Researcher: The target is phosphoribosyl pyrophosphate synthetase.

Target sequence: MLWLKVLKSLRDYLHAADIADQVILGGYKPSDVRPDENGKGLIFIQRDRERPAGDDLVQDMRVQISVDAWVQSSSKDLTKGYEAIARLEGALMDALRRYEQETVYIADRVQLMRVRIVETGGDGDSVRPLVGSRTSLEIIVYEET

Starting binder sequence: GLTPRERKILILGILNADEYIKTHPGEMEPKEVYRKALDYVLDIWDATEEEKKILREEIEKYI

Folding the sequences together gives this model.
Amino acid sequence: MLWLKVLKSLRDYLHAADIADQVILGGYKPSDVRPDENGKGLIFIQRDRERPAGDDLVQDMRVQISVDAWVQSSSKDLTKGYEAIARLEGALMDALRRYEQETVYIADRVQLMRVRIVETGGDGDSVRPLVGSRTSLEIIVYEET
Amino acid sequence: GLTPRERKILILGILNADEYIKTHPGEMEPKEVYRKALDYVLDIWDATEEEKKILREEIEKYI
């Protein structure tokens, strides 16, 4: 369950950072994406379904994570949605950097070794008034014996 | 002083070395364990050559 400890640790940190209205663990359906108009947006954290093959080394564990951010803007000024998602993305990047630098242990005997941002991009499923963004992470942890 | 990134790398190197020494007593000279543990962390952080130089000097002060 080491990967679940990672997800919970990240969720708890991002929640405490207060960058979004909700930070939610798990897979979601399009109908679950209901951010408040003029709110801070939603963040969903999920483990990616694809896993690298061949890592049998038990000294560290590398968890692949998707962090999806969503905002809502019905404004006639079309840039309002981009401004909102850009704000949330920026806050997320800052929070992830602080998480990596400040957090030494995510759980008893579990060290946070690295939070690598693999890529960030707009979500292809963005449909006005919803604007989404996906950040792909690799989180490296080490469990002490 | 050290940047926040450099400080985290150093802390992780020390913690990993301490854990190895505790769990593998007598297997390796302790100073060598610290150097190798730091190099492992430098690698996973994609540390620059300047960061490597600074942190290798720093860990020598404590071993």
């Amino acid at each position: 369950m080491l990967w679940l400890k990672v997800l919970k640790s990240l969720r708890d940190y991002l929640h405490a950072a207060d960058i979004a209205d909700q930070v939610i663990l798990g897979g979601y359906k399009p109908s679950d994406v209901r951010p408040d108009e003029n709110g801070k947006g939603l963040i969903f954290i999920q483990r990616d379904r694809e896993r690298p093959a061949g890592d049998d080394l038990v000294q560290d564990m590398r968890v692949q994570i998707s962090v999806d951010a969503w905002v809502q803007s019905s404004s006639k000024d079309l840039t309002k949605g981009y401004e909102a998602i850009a704000r949330l993305e920026g806050a997320l990047m800052d929070a992830l950097r602080r998480y990596e630098q400040e957090t030494v242990y995510i759980a008893d005997r579990v060290q946070l070794m690295r939070v690598r941002i693999v890529e960030t991009g707009g979500d292809g499923d963005s449909v006005r008034p919803l604007v989404g963004s996906r950040t792909s992470l690799e989180i490296i942890v080490y469990e002490e014996t | 002083g050290l940047t926040p990134r450099e400080r985290k790398i150093l802390i992780l190197g020390i913690l990993n070395a301490d854990e190895y020494i505790k769990t593998h007593p007598g297997e390796m000279e302790p100073k060598e364990v610290y150097r190798k543990a730091l190099d492992y962390v430098l690698d996973i952080w994609d540390a620059t050559e300047e960061e490597k130089k600074i942190l290798r000097e720093e860990i020598e002060k404590y071993i």

Every structure and outcome here is a computed prediction, with no measured affinity behind it.

How does methionine in place of the binder's Asn16 affect complex formation?

Modeller: Complex formation is predicted to be favoured, and this design becomes the parent sequence. Asn16, in the first helix, hydrogen-bonds to target Gln111 and rests against Met113. Methionine gives up that bond but reaches the target's Val58 and Tyr142 as well as Met113. This largely nonpolar patch probably suits a flexible hydrophobic chain better than an amide.

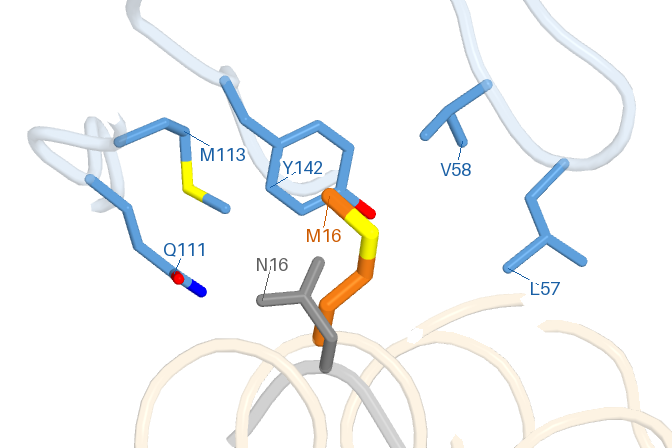
Methionine (orange) in place of binder Asn16 (gray), with target Leu57, Val58, Gln111, Met113 and Tyr142 (blue). The close-ups each come from a single predicted structure, whose polar contacts are dashed; the text counts only contacts that most of the models share.

Researcher: Does glutamate in place of Lys8 undermine what the parent sequence does well?

Modeller: Yes, predicted binding is badly undermined. From the first helix, Lys8 hydrogen-bonds to the backbone of target Glu100, Gln101 and Thr103, where a helix ends. Glutamate cannot donate to those carbonyl oxygens and would likely repel them, which may be why no reliable bound arrangement emerges.

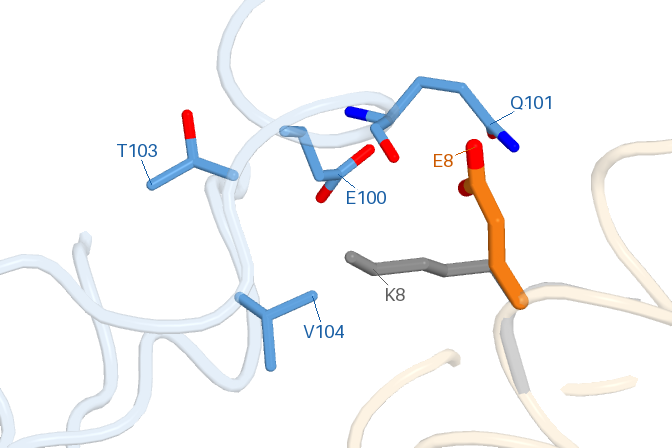
Glutamate in place of Lys8, overlaid on the parent's pose, with target Glu100, Gln101, Thr103 and Val104.

Researcher: Are arginine in place of Thr23 and tyrosine in place of Trp45 bad news for binding?

Modeller: Yes, predicted binding suffers. In the first helix, Thr23 only grazes target Thr145, whereas arginine hydrogen-bonds to it and Tyr142. In the second, tyrosine retains tryptophan's contacts with target Glu100, Arg114 and the Met113 backbone. Binder Lys8 loses hold of target Gln101, but this design alone cannot show which substitution is responsible.

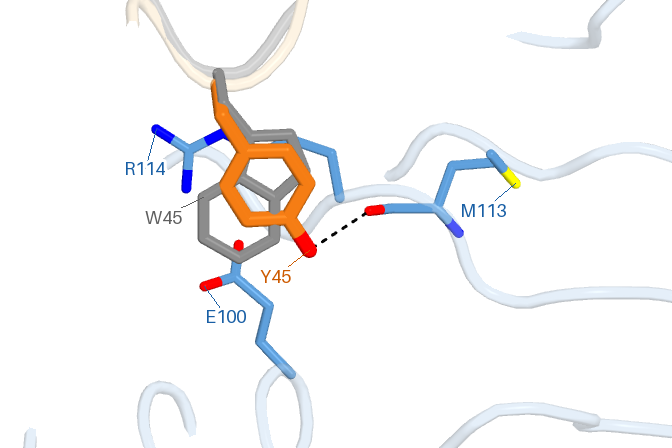
Tyrosine in place of Trp45, with target Glu100, Met113 and Arg114.

Researcher: Is arginine in place of Thr23 an improvement by itself?

Modeller: No, modelled binding is about the same, so the parent sequence stays. Arginine gains contacts with target Glu144 and the Thr145 backbone, perhaps offset by lying against positively charged Arg109. This points to Tyr45 as the likelier liability in the previous pair, although the arginine sits differently there.

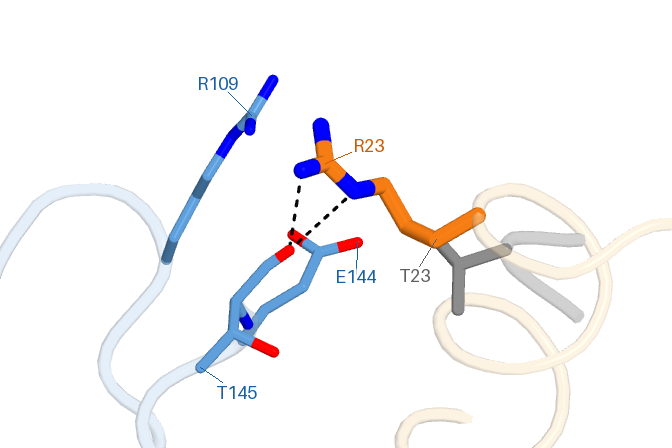
Arginine in place of Thr23, with target Arg109, Glu144 and Thr145.

Researcher: Would phenylalanine in place of His24, with serine in place of Asp43, be a step backward?

Modeller: Yes, predicted binding worsens greatly. His24, in a loop, just brushes target Thr145, as Asp43 in the second helix does target Arg116. Neither replacement makes a lasting contact. Binder Lys8 again loses target Gln101, but the contacts do not explain so large a drop.

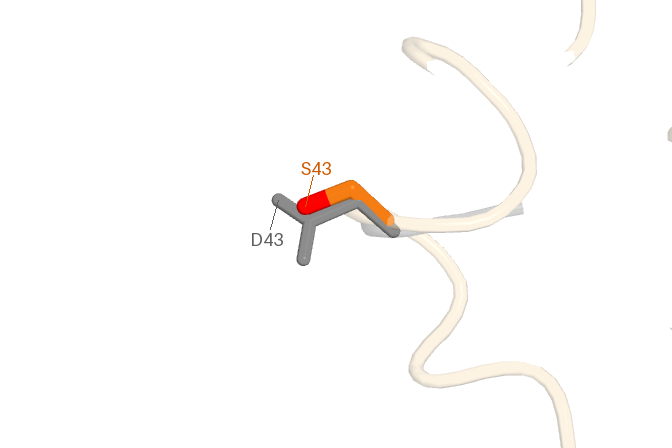
Serine in place of Asp43, with no target residue near enough to draw.

Researcher: What does glycine in place of Leu12 do to complex formation?

Modeller: It is predicted to be strongly disfavoured. Leu12, in the first helix, covers target Met113, while glycine hardly reaches it. Binder Ile44 also loses that methionine, though binder Val41 picks it up. Removing the side chain probably leaves a hydrophobic gap, and glycine may loosen the helix too.

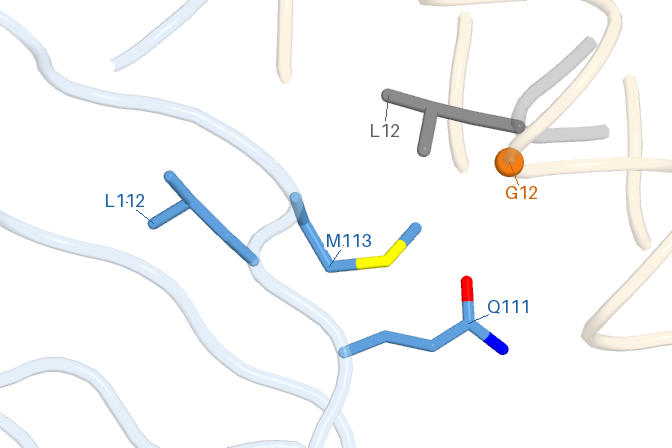
Glycine in place of Leu12, with target Gln111, Leu112 and Met113.

Researcher: Does glycine in place of Pro4 undermine the parent sequence?

Modeller: No, it is predicted to keep pace, though it is not carried forward. This position, early in the first helix, hydrogen-bonds to target Gln101 through its backbone. Glycine does the same, so the proline ring appears dispensable.

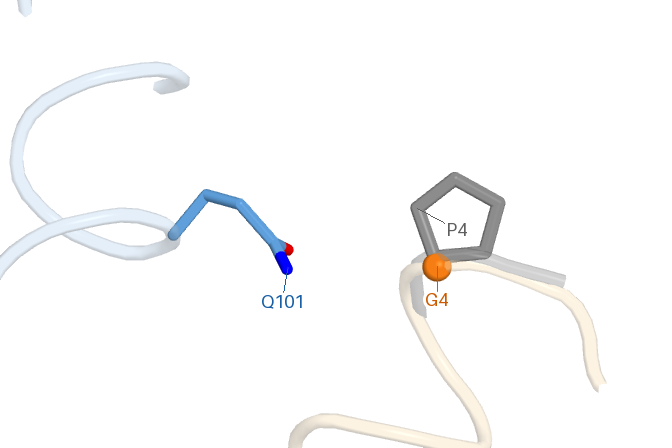
Glycine in place of Pro4, with target Gln101.

Researcher: Is glutamate in place of Ile44 bad news?

Modeller: Yes, expected binding suffers severely, and the binder has no dependable placement. Ile44, in the second helix, nestles against target Met113 and Ile140 while its backbone hydrogen-bonds to Arg114 and Arg116. Despite those nearby positive charges, the side chain occupies a nonpolar spot, where burying a carboxylate is probably costly.

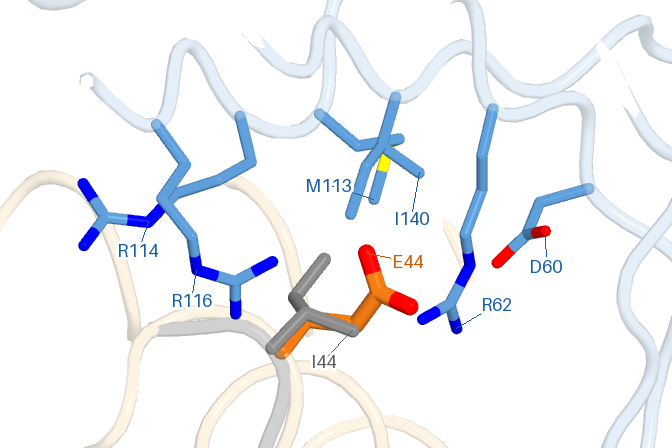
Glutamate in place of Ile44, overlaid on the parent's pose, with target Met113, Arg114, Arg116 and Ile140.

Researcher: Does tyrosine in place of Lys8, with methionine in place of Trp45, represent an improvement?

Modeller: No, a large predicted regression, with no convincing complex. Tyrosine lacks the charged amine that lysine offers the target's carbonyls. Methionine lacks both tryptophan's broad ring and a side-chain donor for the target Met113 backbone. Either loss could be responsible.

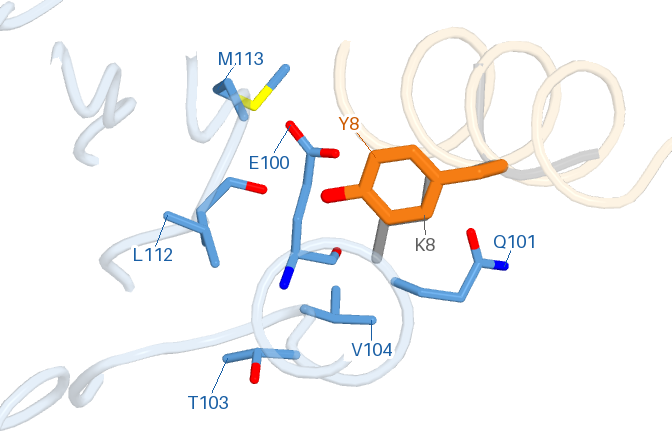
Tyrosine in place of Lys8, overlaid on the parent's pose, with target Glu100, Gln101, Thr103 and Val104.

Researcher: Would tyrosine in place of both Met16 and Trp45 set the binder back?

Modeller: Yes, computed binding worsens sharply. Tyr16 keeps target Val58 and Tyr142 and adds a hydrogen bond to the Leu57 backbone, but leaves Met113. Tyr45 preserves tryptophan's partners yet is already suspect, so the damage cannot be assigned to position 16 alone.

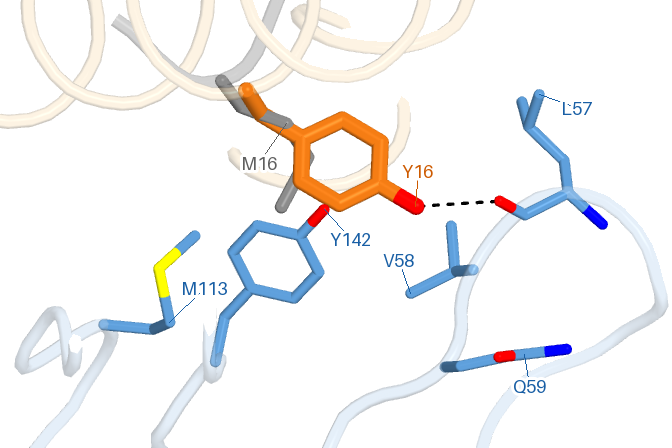
Tyrosine in place of Met16, with target Leu57, Val58, Met113 and Tyr142.

Researcher: What is the prediction for aspartate in place of Met16 plus glutamine in place of Ile44?

Modeller: Complex formation is predicted to be heavily disfavoured, with no trustworthy bound structure. Both original side chains lie against target Met113 and its hydrophobic neighbours. Polar replacements would presumably shed water there with little in return, though their separate effects are unknown.

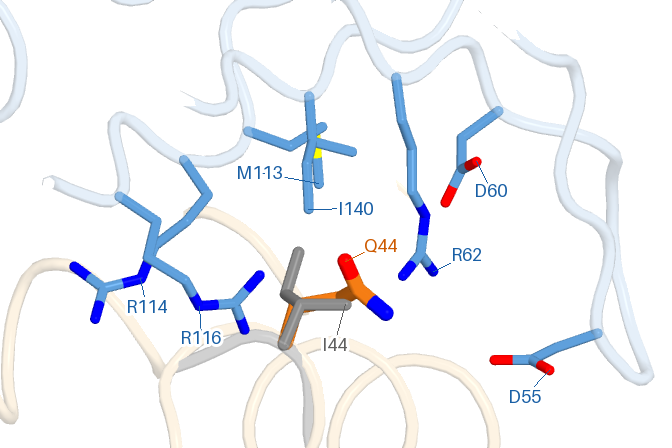
Glutamine in place of Ile44, overlaid on the parent's pose, with target Asp60, Met113, Arg114, Arg116 and Ile140.

Researcher: Does asparagine in place of Glu19 undermine the existing interface?

Modeller: No, it is predicted to build on it, and this becomes the parent sequence, retaining Met16. Glu19, in the first helix, holds a negative charge close to target Glu144. Neutral asparagine still touches that residue and hydrogen-bonds to target Tyr142. Relief of repulsion is a plausible reason, perhaps helped by the new bond.

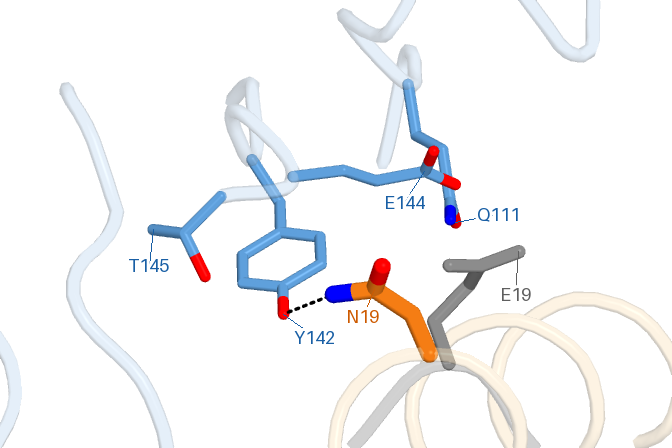
Asparagine in place of Glu19, with target Gln111, Tyr142, Glu144 and Thr145.

Researcher: Are aspartate in place of Leu12 and glutamine in place of Met16 bad news?

Modeller: Yes, modelled binding suffers greatly, and where the binder sits becomes uncertain. Leu12 and Met16 lie a helical turn apart, both against target Met113. A charge and an amide probably spoil that nonpolar face, though this design does not separate them.

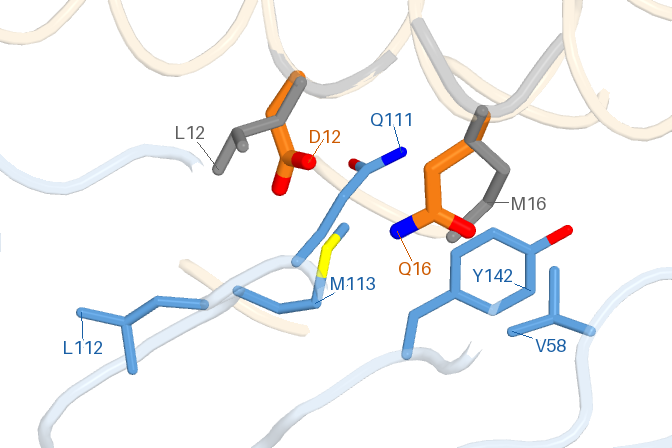
Aspartate in place of Leu12 and glutamine in place of Met16, overlaid on the parent's pose, with target Val58, Met113 and Tyr142.

Researcher: Is tryptophan in place of Met16, with glutamine in place of Thr23, an improvement?

Modeller: No, a predicted regression. Gln23 turns a glancing contact with target Thr145 into a hydrogen bond. Trp16 touches target Leu57, Val58 and Tyr142 but, like tyrosine, misses Met113. Rigid rings may fit here less well than methionine, although both come with a second substitution.

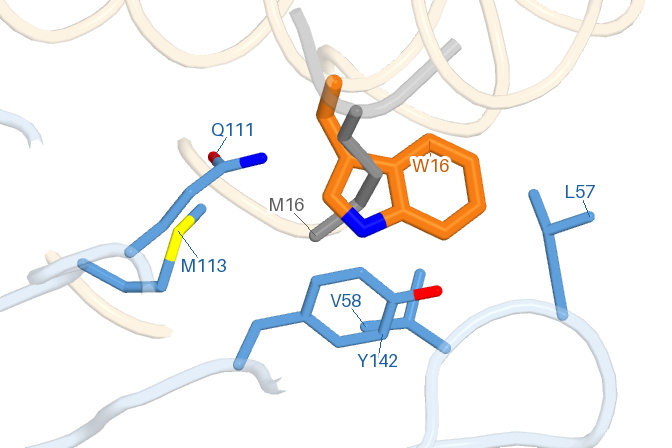
Tryptophan in place of Met16, with target Leu57, Val58, Met113 and Tyr142.

Researcher: Would histidine in place of Lys8 and lysine in place of Asn19 be a step backward?

Modeller: Yes, predicted binding falls steeply, leaving no credible docking. Histidine is shorter than lysine and mostly neutral, so it probably cannot reproduce the bonds to the backbone of target Glu100 and Thr103. Losing asparagine's bond to target Tyr142 may also matter.

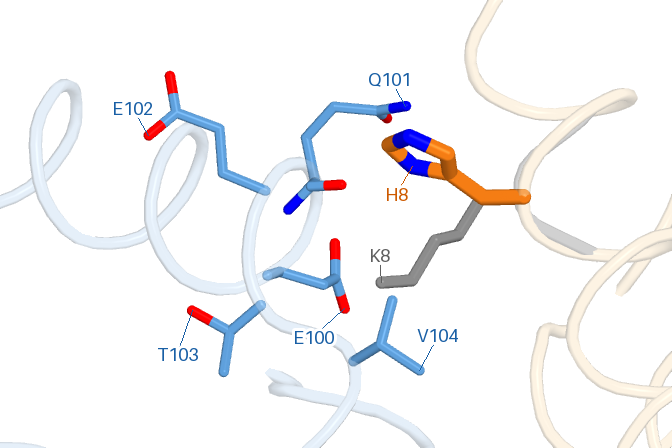
Histidine in place of Lys8, overlaid on the parent's pose, with target Glu100, Gln101 and Thr103.

Researcher: How do glutamate in place of Arg7 and methionine in place of Ala37 affect complex formation?

Modeller: It is predicted to be favoured, and both enter the parent sequence. Ala37, in the second helix, scarcely reaches target Leu57, while methionine settles against Leu57 and Val58. Position 7, in the first helix, has no persistent target contact either way. Added hydrophobic contact is the visible explanation, but the charge reversal could contribute. The gain comes despite binder Asn19 losing its bond to target Tyr142, and binder Asp46 its salt bridge to target Arg114.

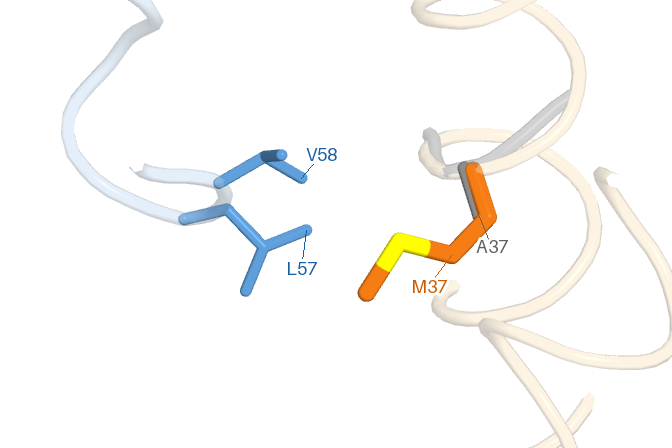
Methionine in place of Ala37, with target Leu57 and Val58.

Researcher: Do phenylalanine in place of Met28 and arginine in place of Tyr40 undermine that design?

Modeller: Yes, they are predicted to undermine it severely. Phe28, in a loop, meets target Leu57 more fully than methionine does. Tyr40, in the second helix, lies against target Val58 and hydrogen-bonds to Asp60. Arginine forms a salt bridge with that aspartate but approaches target Arg62, so repulsion may outweigh the benefit. Binder Lys8 also loses target Gln101, and neither substitution is isolated.

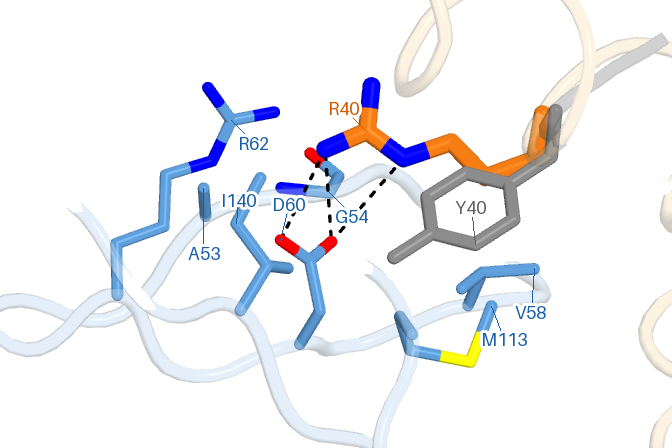
Arginine in place of Tyr40, with target Val58, Asp60 and Arg62.

Researcher: Are alanine in place of Tyr40 and phenylalanine in place of Ile44 bad news?

Modeller: Yes, predicted binding suffers heavily. Alanine keeps target Val58 but loses Asp60. Phenylalanine retains isoleucine's partners and touches that aspartate without restoring the hydrogen bond, while binder Lys8 loses its bond to target Glu100. The missing tyrosine, the added bulk or both could be responsible.

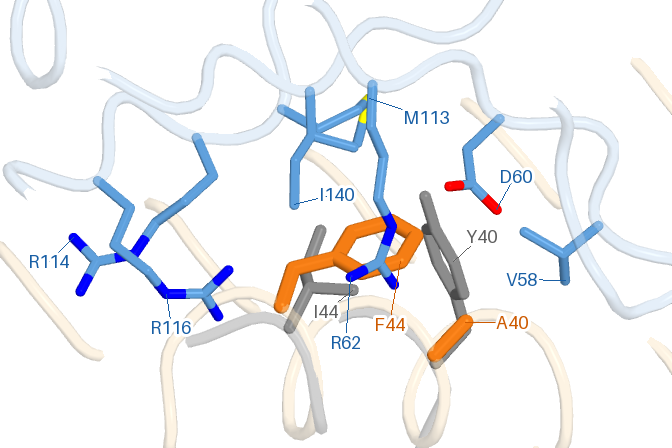
Alanine in place of Tyr40 and phenylalanine in place of Ile44, with target Val58, Asp60, Met113 and Ile140.

Researcher: Which design is best overall?

Modeller: The one carrying Glu7, Met16, Asn19 and Met37. It is predicted to bind far better than the starting binder, with a confidently modelled interface.

Its sequence: GLTPREEKILILGILMADNYIKTHPGEMEPKEVYRKMLDYVLDIWDATEEEKKILREEIEKYI

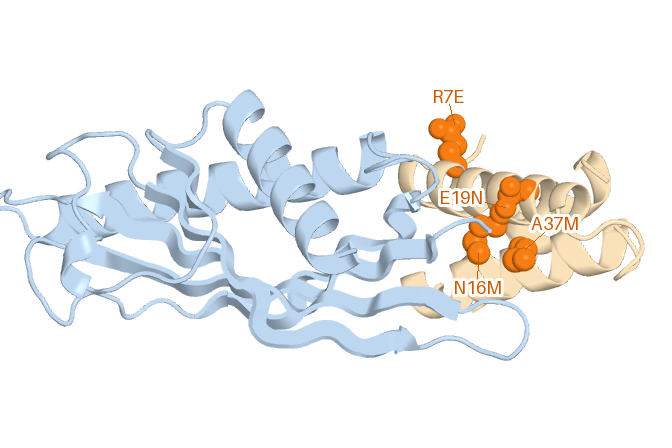
The final complex, with the target pale blue, the binder pale orange and side chains that differ from the start as orange spheres.

Researcher: What does this target want from a binder?

Modeller: The predictions favour aliphatic side chains around target Met113, supplied by binder Leu12, Met16 and Ile44, with Met37 apparently extending that surface to target Leu57 and Val58. They favour lysine at binder position 8 for the target's backbone carbonyls, and neutral asparagine at 19 beside target Glu144. On evidence from paired substitutions, they also favour keeping binder Tyr40 by target Asp60 and binder Trp45 by the target Met113 backbone. Binder positions 4 and 23 each tolerate a substitution without gain.

They disfavour replacing Lys8, stripping the side chain from position 12 and putting charged or polar groups on the hydrophobic face. Less certainly, they disfavour large rings at 16 or 44, arginine at 40, and changing His24 and Asp43 together. An extra hydrogen bond or salt bridge does not by itself ensure better predicted binding.